The target is a TetR family transcriptional regulator from Burkholderiaceae; the sequence shown may be one domain of it.

Target: MKTYNPESAPEPEAWLELDEQERIVLVEAWHRAAHIKLPNVTAHAAFHTIVENQIALNLEPVVRAMHRLTTAGLTRHDAIHAIASVVAEHVFDVLNTGKRDDTDASQARYLAAVERLTAATWRESGD

Starting nanobody (VHH): DVQLVESGGGLVQPGGSLRLSCAASESLSLTDLLAWYRQGPGEQRELVAVIIGRDYPLYADSVKGRFTISRDNAKNMVYLLMSNLRPEDTAVYYCNRMWGSPWGQGTQVTVSS

Co-folded model of the target and the binder:
């Protein structure tokens, strides 16, 4: 895979043949070339890449969320952004609560949050 | 199925340092979220550090500034460098993919005053 555009889904096998560093670099390069201003473009690219990986692996809650969000009028990039915000919130919540947590339950909570995500809830959150 | 084997634990005095290692059975190049967890006596397992990709580490507040997570994909290794250790850091430490399975045996870290 030579270039990346979030509006065009990468071929799953080709995407997954890249190592994780190369995937993040491709995503970061696209955001920089598109002149998208971000407080931390490297962090954004990392979370964005996690969503693309989950799509390529056919993780069903994520695939359903992508379909739901794009059918409701979001671009593919905006749908990825919405799911990436759920990933980021989850990671930061787990790290920052200070409470002991059942790690098996942690994945279930992430996937449930993805299933609850709609275009309406995304628009209300204000990003 | 990636299997991860922890090592490097031991008995250490408060204020001391240890480096934990985690050897992967397969290439880590496909694994975006690598993490260290710990489980203290009578506690549930908790996340203490995660590294996203190669260069973006995040830490629980209780270990921030004292612990450093890193990865070396060429060696299929994940590391946790622990410094300024405290008795409350006493736990079995596990590495895994965030949301991964199965768990390894872990490595015991004991910080005794």
């Amino acid at each position: 895979m030579k270039t990346y555009n979030p509006e065009s889904a990468p071929e799953p096998e080709a995407w997954l043949e890249l190592d994780e560093q190369e995937r993040i670099v491709l995503v970061e390069a696209w955001h920089r070339a598109a002149h998208i201003k971000l407080p931390n473009v490297t962090a954004h690219a990392a979370f964005h890449t996690i969503v693309e990986n989950q799509i390529a692996l056919n993780l069903e809650p994520v695939v359903r969320a992508m379909h739901r969000l794009t059918t409701a009028g979001l671009t593919r990039h905006d749908a990825i952004h919405a799911i990436a915000s759920v990933v980021a919130e989850h990671v930061f919540d787990v790290l920052n609560t200070g409470k002991r947590d059942d790690t098996d339950a942690s994945q279930a909570r992430y996937l449930a949050a993805v299933e609850r995500l709609t275009a309406a809830t995304w628009r209300e959150s204000g990003d | 199925d990636v299997q991860l084997v922890e090592s490097g634990g031991g008995l250490v005095q408060p204020g001391g340092s240890l480096r934990l290692s985690c050897a992967a059975s397969e290439s880590l190049s496909l694994t975006d979220l690598l993490a260290w967890y710990r489980q203290g006596p009578g506690e549930q397992r908790e996340l203490v550090a995660v590294i996203i990709g190669r260069d973006y580490p995040l830490y629980a507040d209780s270990v921030k500034g004292r612990f450093t997570i890193s990865r070396d994909n060429a060696k299929n290794m994940v590391y946790l460098l622990m410094s300024n250790l405290r008795p409350e850091d006493t736990a079995v430490y596990y590495c895994n993919r965030m949301w991964g399975s199965p768990w390894g045996q872990g490595t015991q870290v004991t910080v005794s005053s």

Every structure and every binding outcome below is a computer estimate drawn from predicted interfaces; none has been measured.

Problem. Number each chain sequentially from its first residue, and call the best design so far the baseline. Step 1 makes three edits to the starting nanobody: serine 29 to asparagine and aspartate 32 to lysine in the first binding loop (CDR1), and glycine 53 to asparagine in the second (CDR2). In the baseline, Ser29 and Asp32 lightly touch the target's Glu20, and Gly53 grazes the target's Glu20 and Ile24. Does the set help?

Solution. The edited design ranks far lower, so the baseline stays. The model finds no placement it trusts, so no new contacts can be read. Lysine's positive charge might have been expected to suit Glu20, yet nothing here shows a benefit, and the old contacts are too light to explain so large a drop.

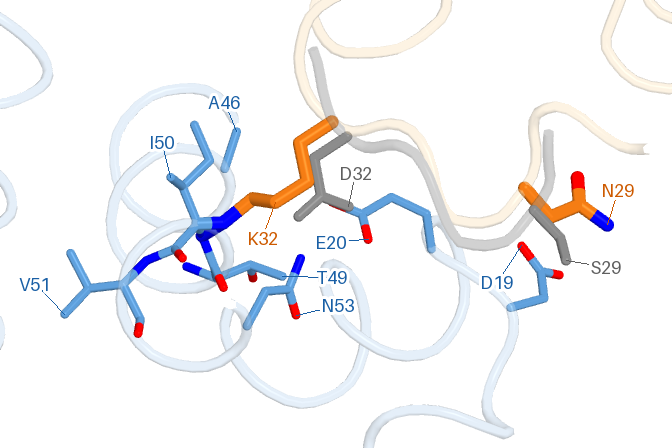
Aspartate 32 to lysine and serine 29 to asparagine, with the old side chains in gray, the new ones in orange and the target's Asp19, Glu20, Ala46, Thr49, Ile50, Val51 and Asn53 in blue. These views use one predicted model apiece and draw its polar contacts as dashes; some don't hold up in repeat predictions, and the text doesn't count them.

Problem. Step 2 edits the same baseline with aspartate 32 to glutamate in CDR1, and tyrosine 56 to histidine and tyrosine 59 to isoleucine in CDR2. Tyr56 packs against the target's Ala43 and Phe47. Asp32 brushes Glu20, and Tyr59 lightly touches Leu95 and Asn96. What happens to predicted binding?

Solution. Predicted binding is weaker, and the edits are dropped. No trustworthy pose emerges. One possible reason is that histidine, more polar than tyrosine, suits the greasy Ala43 and Phe47 less well, but the three edits cannot be separated.

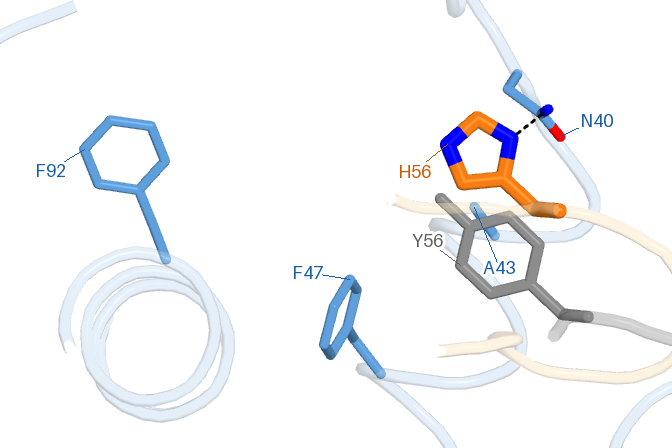
Tyrosine 56 to histidine, drawn with the target's Asn40, Ala43, Phe47 and Phe92.

Problem. Step 3 makes four edits: aspartate 32 to proline in CDR1, and isoleucine 52 to glutamate, tyrosine 56 to glutamine and leucine 58 to isoleucine in CDR2. In the baseline, Ile52 sits on the target's Ala46 and Phe47, Tyr56 on Ala43 and Phe47, and Leu58 on Phe92 and Leu95, while Asp32 only brushes Glu20. Can this surface accept the more polar set?

Solution. The modelled interface deteriorates sharply, and the baseline is unchanged. The pose is not confident enough to show replacement contacts. A likely contributor is glutamate 52, which would bring a negative charge to a patch of nonpolar side chains.

Problem. Step 4 changes serine 29 to leucine and leucine 33 to glutamine in CDR1, and isoleucine 52 to phenylalanine and leucine 58 to aspartate in CDR2. Leu33 packs on the target's Ile50, Ile52 on Ala46 and Phe47, and Leu58 on Phe92 and Leu95; Ser29 has only a light touch on Glu20. How does the design rank?

Solution. It ranks far lower than the baseline, which is kept. Again there is no dependable pose. Glutamine 33 and aspartate 58 would each put polarity or charge where the baseline has nonpolar packing, which probably hurts, though neither is tested alone.

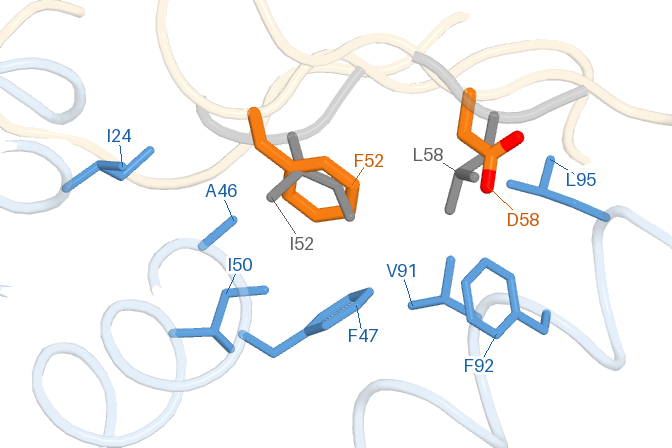
Isoleucine 52 to phenylalanine and leucine 58 to aspartate, drawn with the target's Ile24, Ala46, Phe47, Ile50, Val91, Phe92 and Leu95.

Problem. Step 5 combines isoleucine 52 to phenylalanine and glycine 53 to serine in CDR2 with tryptophan 99 to phenylalanine in the third binding loop (CDR3). Trp99 hydrogen-bonds to the target's His90 and packs against His90, Ser106, Gln107 and Tyr110. Ile52 packs on Ala46 and Phe47, and Gly53 grazes Glu20 and Ile24. Is phenylalanine a fair substitute in this company?

Solution. Predicted binding is much reduced, so nothing carries forward, and the model offers no reliable pose. Phenylalanine keeps an aromatic ring but is smaller than tryptophan, so it may cover those four target residues less fully. The edits at 52 and 53 could share the blame.

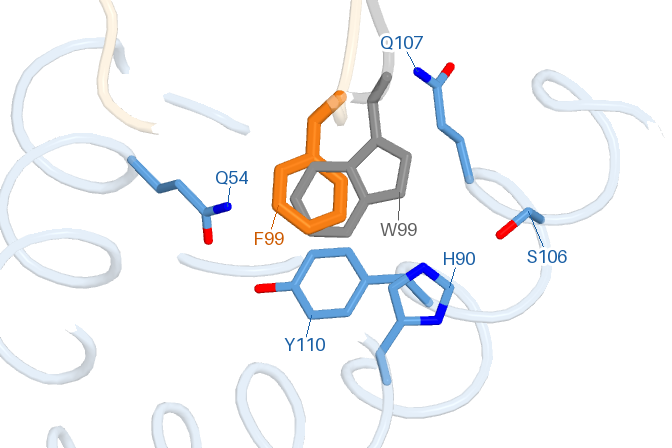
Tryptophan 99 to phenylalanine, drawn with the target's Gln54, His90, Ser106, Gln107 and Tyr110.

Problem. Step 6 edits one residue in each binding loop: leucine 33 to isoleucine (CDR1), arginine 54 to glutamate (CDR2) and methionine 98 to phenylalanine (CDR3). Leu33 packs on the target's Ile50, Arg54 on Gln21, and Met98 on Val91 and Val94. Is the new set better or worse?

Solution. The design ranks far higher and becomes the baseline, carrying all three edits. Ile33 still packs on Ile50. Residue 54 now makes a hydrogen bond from its backbone to Gln21, and Phe98 reaches His90 as well as the two valines. Elsewhere, the binder's Asn73 packs on Asp19. The larger, aromatic side chain at 98 is a plausible source of the gain, but the set does not isolate it.

Problem. Step 7 starts from that new baseline and changes serine 29 to proline in CDR1, aspartate 55 to leucine in CDR2 and arginine 97 to glutamate in CDR3. Ser29 now packs on the target's Asp19 and hydrogen-bonds through its backbone to Arg23; Asp55 hydrogen-bonds to Gln21; Arg97 barely meets Thr103. What do these edits do together?

Solution. The modelled interface improves, and all three edits join the baseline. Pro29 still packs on Asp19 and forms a backbone-to-backbone hydrogen bond with Glu20. Leu55 exchanges its hydrogen bond for packing on Gln21, Glu97 has no lasting contact, and Asp32 now packs on Glu20. Contacts made by Leu30 with Leu16 and by Asn73 with Asp19 disappear. With gains and losses mixed, the contacts do not show which edit matters.

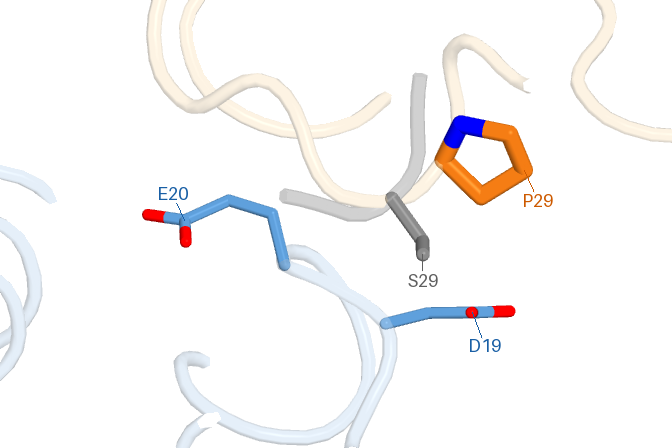
Serine 29 to proline, drawn with the target's Asp19 and Glu20.

Problem. Step 8 makes four edits: leucine 30 to glutamate and aspartate 32 to methionine in CDR1, and glycine 53 to serine and tyrosine 59 to phenylalanine in CDR2. Leu30 lies loosely along the target's Leu16 to Glu20 and Arg23. Asp32 packs on Glu20 and Ile50, Gly53 skims Glu20, Gln21 and Ile24, and Tyr59 skims Leu95. How does the baseline compare?

Solution. The baseline remains well ahead: predicted binding is much weaker with the edits. Glu30 packs on Asp19 and its side chain hydrogen-bonds to the backbone of Glu20, but it also sits near Asp19 with the same negative charge, a likely penalty. Met32 loses its target contacts, Ser53 packs on Ile24, and Phe59 changes little. Thr31 and Ile52 gain some packing, while the contacts of Pro29 and the backbone hydrogen bond of Glu54 are lost.

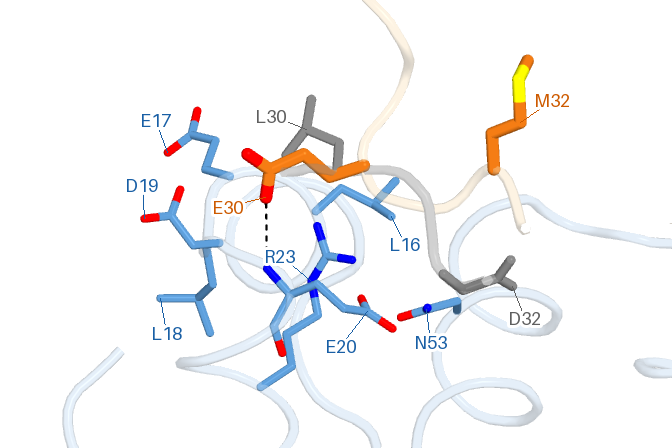
Leucine 30 to glutamate and aspartate 32 to methionine, drawn with the target's Leu16, Glu17, Leu18, Asp19, Glu20, Arg23 and Asn53.

Problem. Step 9 changes isoleucine 52 to proline and leucine 55 to asparagine in CDR2, and glycine 100 to tyrosine in CDR3. Ile52 packs on the target's Ala46, Phe47 and Ile50, Leu55 packs on Gln21, and Gly100 just reaches Thr103. Would this exchange pay?

Solution. It does not in the prediction: the design ranks lower and is set aside. Pro52 keeps only Phe47, Asn55 lightly touches Gln21 and Thr42, and Tyr100 adds only faint contact with Gln107. The binder's Arg71 gains a salt bridge with Glu20, but Pro29 and Asp32 lose their contacts. The reduced nonpolar packing at 52 probably costs more than the new salt bridge returns.

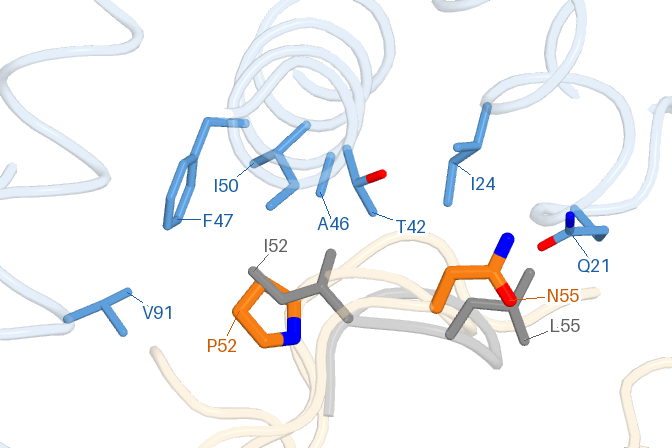
Isoleucine 52 to proline and leucine 55 to asparagine, drawn with the target's Gln21, Ile24, Thr42, Ala46, Phe47, Ile50 and Val91.

Problem. Step 10 puts isoleucine 52 to lysine, glutamate 54 to leucine and leucine 58 to alanine into CDR2, and glycine 100 to arginine into CDR3. Ile52 covers the target's Ala46, Phe47 and Ile50; Glu54 packs on Gln21 and bonds to it through its backbone; Leu58 packs on Leu95; Gly100 barely contacts Thr103. What is the outcome?

Solution. The modelled interface deteriorates badly, leaving the baseline in place. No confident pose supports any new contact. A charged lysine is a poor match for the nonpolar surroundings of residue 52, and alanine 58 offers less side chain for packing; either may contribute.

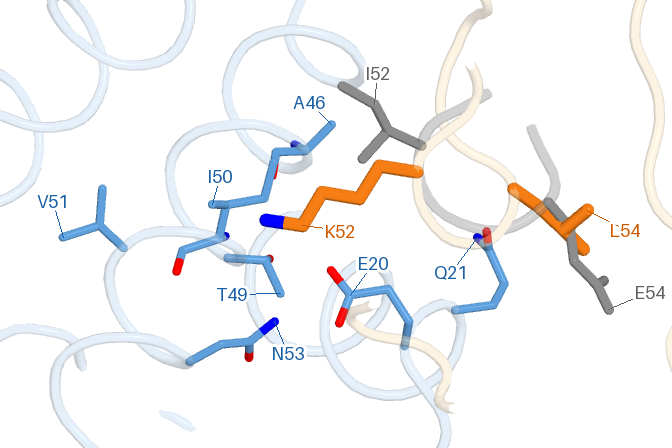
Isoleucine 52 to lysine and glutamate 54 to leucine, laid onto the earlier design's pose, with the target's Glu20, Gln21, Ala46, Thr49, Ile50, Val51 and Asn53.

Problem. Step 11 changes leucine 30 to lysine in CDR1, and isoleucine 52 to tryptophan and leucine 55 to histidine in CDR2. Leu30 loosely borders the target's Leu16 to Glu20 and Arg23, Ile52 packs on Ala46, Phe47 and Ile50, and Leu55 on Gln21. Can a much larger side chain at 52 be accommodated alongside the other edits?

Solution. Predicted binding is far weaker, and the edits are not kept. The model cannot place the design with confidence. Tryptophan is nonpolar enough for the patch but much bulkier than isoleucine, so crowding is a reasonable suspicion, not a demonstrated cause.

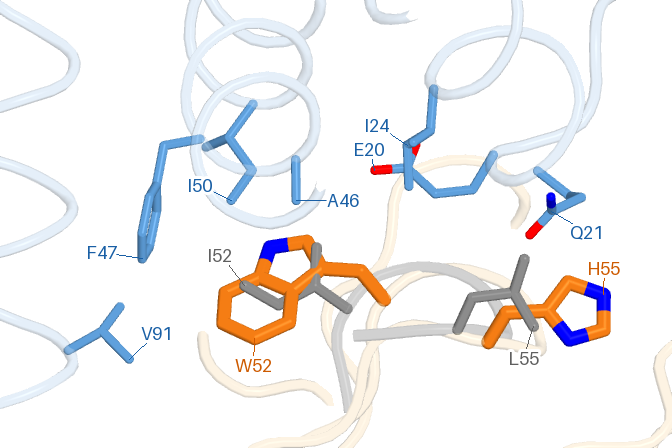
Isoleucine 52 to tryptophan and leucine 55 to histidine, drawn with the target's Glu20, Gln21, Ile24, Ala46, Phe47, Ile50 and Val91.

Problem. Step 12 changes proline 29 to serine in CDR1, tyrosine 56 to phenylalanine in CDR2 and phenylalanine 98 to methionine in CDR3. Pro29 packs on the target's Asp19 and shares a backbone-to-backbone hydrogen bond with Glu20. Tyr56 packs on Ala43, Ala46 and Phe47, and Phe98 on His90, Val91 and Val94. Which way does the ranking move?

Solution. Far down, so the baseline stands. Ser29 keeps its old contacts and adds a backbone hydrogen bond to Arg23, and Phe56 touches the same three residues as tyrosine did. Met98 loses His90. Leu30 and Asn73 gain contacts with Leu16 and Asp19, while Asp32 and Glu54 lose packing on Glu20 and Gln21. The loss of the aromatic ring at 98 is a likely contributor.

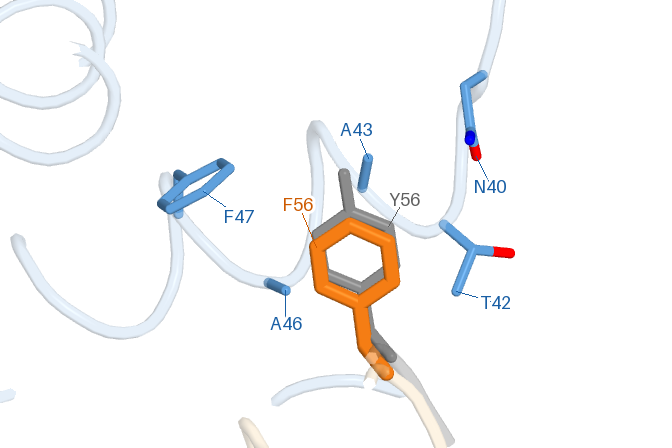
Tyrosine 56 to phenylalanine, drawn with the target's Asn40, Thr42, Ala43, Ala46 and Phe47.

Problem. Step 13 keeps to CDR2: glycine 53 to lysine, glutamate 54 to tyrosine and tyrosine 56 to lysine. Gly53 skims the target's Glu20, Gln21 and Ile24. Glu54 packs on Gln21 and holds it with a backbone hydrogen bond, and Tyr56 packs on Ala43, Ala46 and Phe47. Does the loop tolerate this?

Solution. The design ranks far lower, and the baseline is retained. There is no reliable pose to inspect. Lysine 56 would place a positive charge beside two alanines and a phenylalanine, a probable mismatch, though its neighbors changed too.

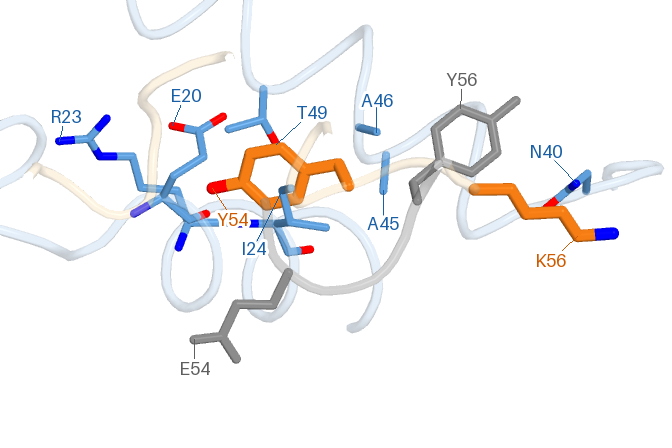
Glutamate 54 to tyrosine and tyrosine 56 to lysine, laid onto the earlier design's pose, with the target's Glu20, Arg23, Ile24, Asn40, Ala45, Ala46 and Thr49.

Problem. Step 14 changes leucine 30 to asparagine and aspartate 32 to histidine in CDR1, and phenylalanine 98 to alanine in CDR3. Leu30 has loose contacts from the target's Leu16 to Glu20 and with Arg23, Asp32 packs on Glu20 and Ile50, and Phe98 on His90, Val91 and Val94. How much does the set change predicted binding?

Solution. Predicted binding is heavily reduced, so none of the edits is adopted. The pose is too uncertain to read. Alanine 98 lacks both the size and the ring of phenylalanine, which could leave His90 and the valines poorly covered.

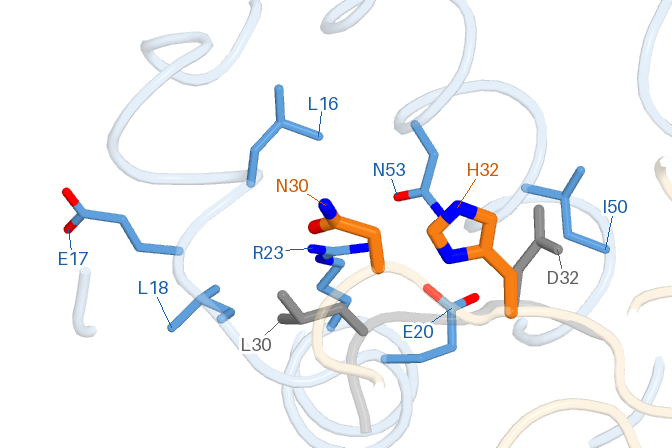
Leucine 30 to asparagine and aspartate 32 to histidine, laid onto the earlier design's pose, with the target's Leu16, Glu17, Leu18, Glu20, Arg23, Ile50 and Asn53.

Problem. Step 15 makes four edits: proline 29 to isoleucine and leucine 30 to histidine in CDR1, glycine 53 to leucine in CDR2, and phenylalanine 98 to leucine in CDR3. Pro29 packs on the target's Asp19 and bonds backbone to backbone with Glu20; Leu30 lies loosely near Leu16 to Glu20 and Arg23; Gly53 skims Glu20, Gln21 and Ile24; Phe98 packs on His90, Val91 and Val94. What is gained, and at what price?

Solution. The price is larger: the modelled interface is far worse, and the baseline holds. Leu53 packs on Glu20, Ile24, Ala46, Thr49 and Ile50, yet Ile29 and His30 lose steady contact and Leu98 only grazes its neighbors. Asp32 exchanges packing on Glu20 for a hydrogen bond to Asn53. Glu54 shifts its backbone bond from Gln21 to Glu20, whose like charge is now close. Weaker packing by the smaller, nonaromatic residue at 98 may outweigh the gain at 53.

Problem. Step 16 changes leucine 30 to phenylalanine in CDR1, tyrosine 59 to phenylalanine in CDR2 and phenylalanine 98 to leucine in CDR3. Leu30 loosely touches the target's Leu16 to Glu20 and Arg23, Tyr59 barely reaches Leu95, and Phe98 packs on His90, Val91 and Val94. Does the edited design overtake the baseline?

Solution. No; it ranks far below, and the baseline is unchanged. Its pose is not trustworthy. Leucine at 98 is again nonpolar but without a ring, a plausible weakness, while the parts played by 30 and 59 remain unknown.

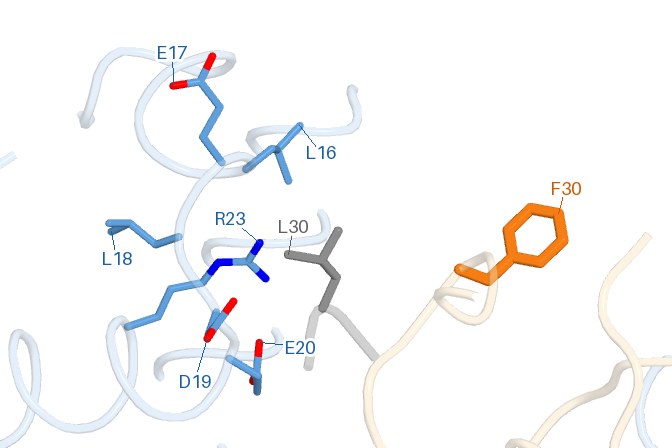
Leucine 30 to phenylalanine, laid onto the earlier design's pose, with the target's Leu16, Glu17, Leu18, Asp19, Glu20 and Arg23.

Problem. Step 17 changes isoleucine 52 to valine, glutamate 54 to glycine and leucine 55 to aspartate in CDR2, and phenylalanine 98 to methionine in CDR3. Ile52 packs on the target's Ala46, Phe47 and Ile50; Glu54 packs on Gln21 and hydrogen-bonds to it through its backbone; Leu55 also packs on Gln21; Phe98 packs on His90, Val91 and Val94. Are the replacements close enough?

Solution. Predicted binding is much weaker, and the design is discarded. Val52 keeps all three contacts, but Gly54 and Asp55 touch Gln21 only lightly, and Met98 loses His90. Leu30 gains Leu16 and Arg71 gains a salt bridge with Glu20, while Pro29 and Asp32 lose contacts. The smaller side chain at 54 and the missing ring at 98 may both contribute.

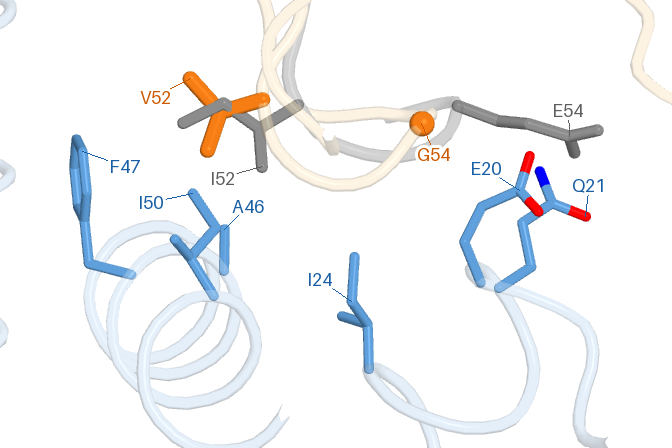
Isoleucine 52 to valine and glutamate 54 to glycine, drawn with the target's Glu20, Gln21, Ile24, Ala46, Phe47 and Ile50.

Problem. Step 18 stays within CDR2: leucine 55 to isoleucine, leucine 58 to valine and tyrosine 59 to tryptophan. Leu55 packs on the target's Gln21, Leu58 on Leu95, and Tyr59 just touches Leu95. Do these nonpolar and aromatic swaps matter?

Solution. They do: the design ranks lower than the baseline, which remains. Yet Ile55 packs on Thr42 as well as Gln21, Val58 on Phe92 as well as Leu95, and Trp59 still brushes Leu95. The listed contacts do not explain the decline.

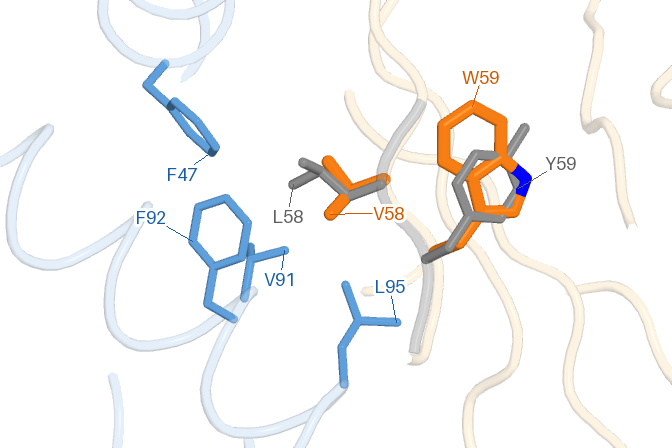
Leucine 58 to valine and tyrosine 59 to tryptophan, drawn with the target's Phe47, Val91, Phe92 and Leu95.

Problem. Step 19 makes four edits: proline 29 to serine and leucine 30 to serine in CDR1, and leucine 55 to aspartate and tyrosine 56 to leucine in CDR2. Pro29 packs on the target's Asp19 and bonds backbone to backbone with Glu20. Leu30 has loose contacts from Leu16 to Glu20 and with Arg23, Leu55 packs on Gln21, and Tyr56 on Ala43, Ala46 and Phe47. What is the verdict?

Solution. Predicted binding is stronger, and all four edits enter the baseline. Ser29 keeps both earlier contacts and adds a hydrogen bond to Asp19. Ser30 lightly touches Leu18, Glu20 and Arg23, Asp55 barely meets Gln21, and Leu56 packs on Ala43 alone. Ile52 also loses Ala46 and Ile50. The polar serine at 29 may help beside Asp19, but overall packing shrinks, so the contacts do not fully explain the gain.

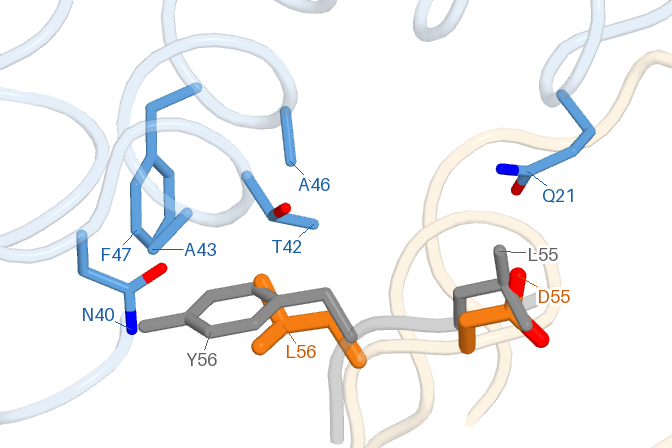
Tyrosine 56 to leucine and leucine 55 to aspartate, drawn with the target's Gln21, Asn40, Thr42, Ala43, Ala46 and Phe47.

The design from step 19 is the overall best, and it ranks far higher than the starting nanobody. Positions 29 and 55 have returned to their original serine and aspartate, so it differs from the start at six positions: Ser30, Ile33, Glu54, Leu56, Glu97 and Phe98.

Final design: DVQLVESGGGLVQPGGSLRLSCAASESLSSTDILAWYRQGPGEQRELVAVIIGEDLPLYADSVKGRFTISRDNAKNMVYLLMSNLRPEDTAVYYCNEFWGSPWGQGTQVTVSS

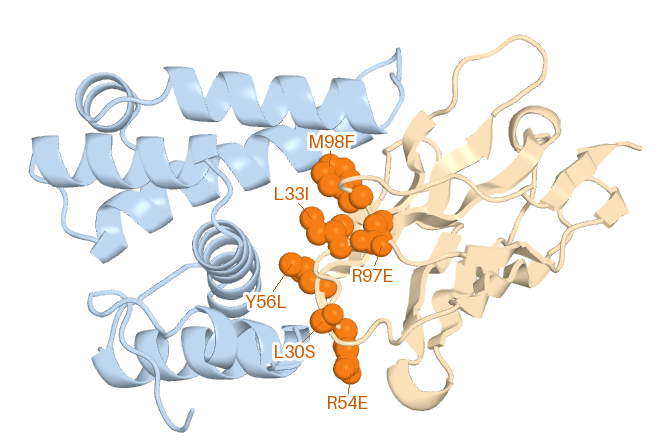
The whole final complex, with the target in pale blue, the binder in pale orange and the side chains that differ from the start as orange spheres.

The predictions favor a binder with a nonpolar center and a small, polar edge. In CDR3, position 98 gives the most consistent lesson: phenylalanine, packed on the target's His90, Val91 and Val94, arrives with a large gain, and every set replacing it with methionine, leucine or alanine ranks far lower. Other edits were always present, so the evidence is strong in pattern but not isolated. Trp99, on His90 and Tyr110, is also worth keeping; its one replacement, phenylalanine, came in a losing set.

In CDR2, position 52 favors isoleucine against Phe47. Charged, bulkier, proline and even valine replacements all appear in losing sets. Leucine at 58, facing Phe92, has a similar record. Position 56 is less strict: leucine belongs to the best design, whereas histidine, glutamine, lysine and phenylalanine appear only in losing ones. Glutamate at 54 is favored beside Gln21, which it meets partly through its backbone, while position 55 accepts either aspartate or leucine.

In CDR1, isoleucine at 33 suits Ile50, and aspartate at 32 is best left alone, since all five of its replacements fall in losing sets. Serine is favored at 29 and 30, near Asp19 and Glu20, although proline at 29 also appears in an improved design. Avoid adding negative charge at 30, placing charge in the nonpolar center, or enlarging Gly53. Above all, do not simply count contacts: leucine 53 gains many in a design that ranks far lower, while the final step loses several and ranks higher.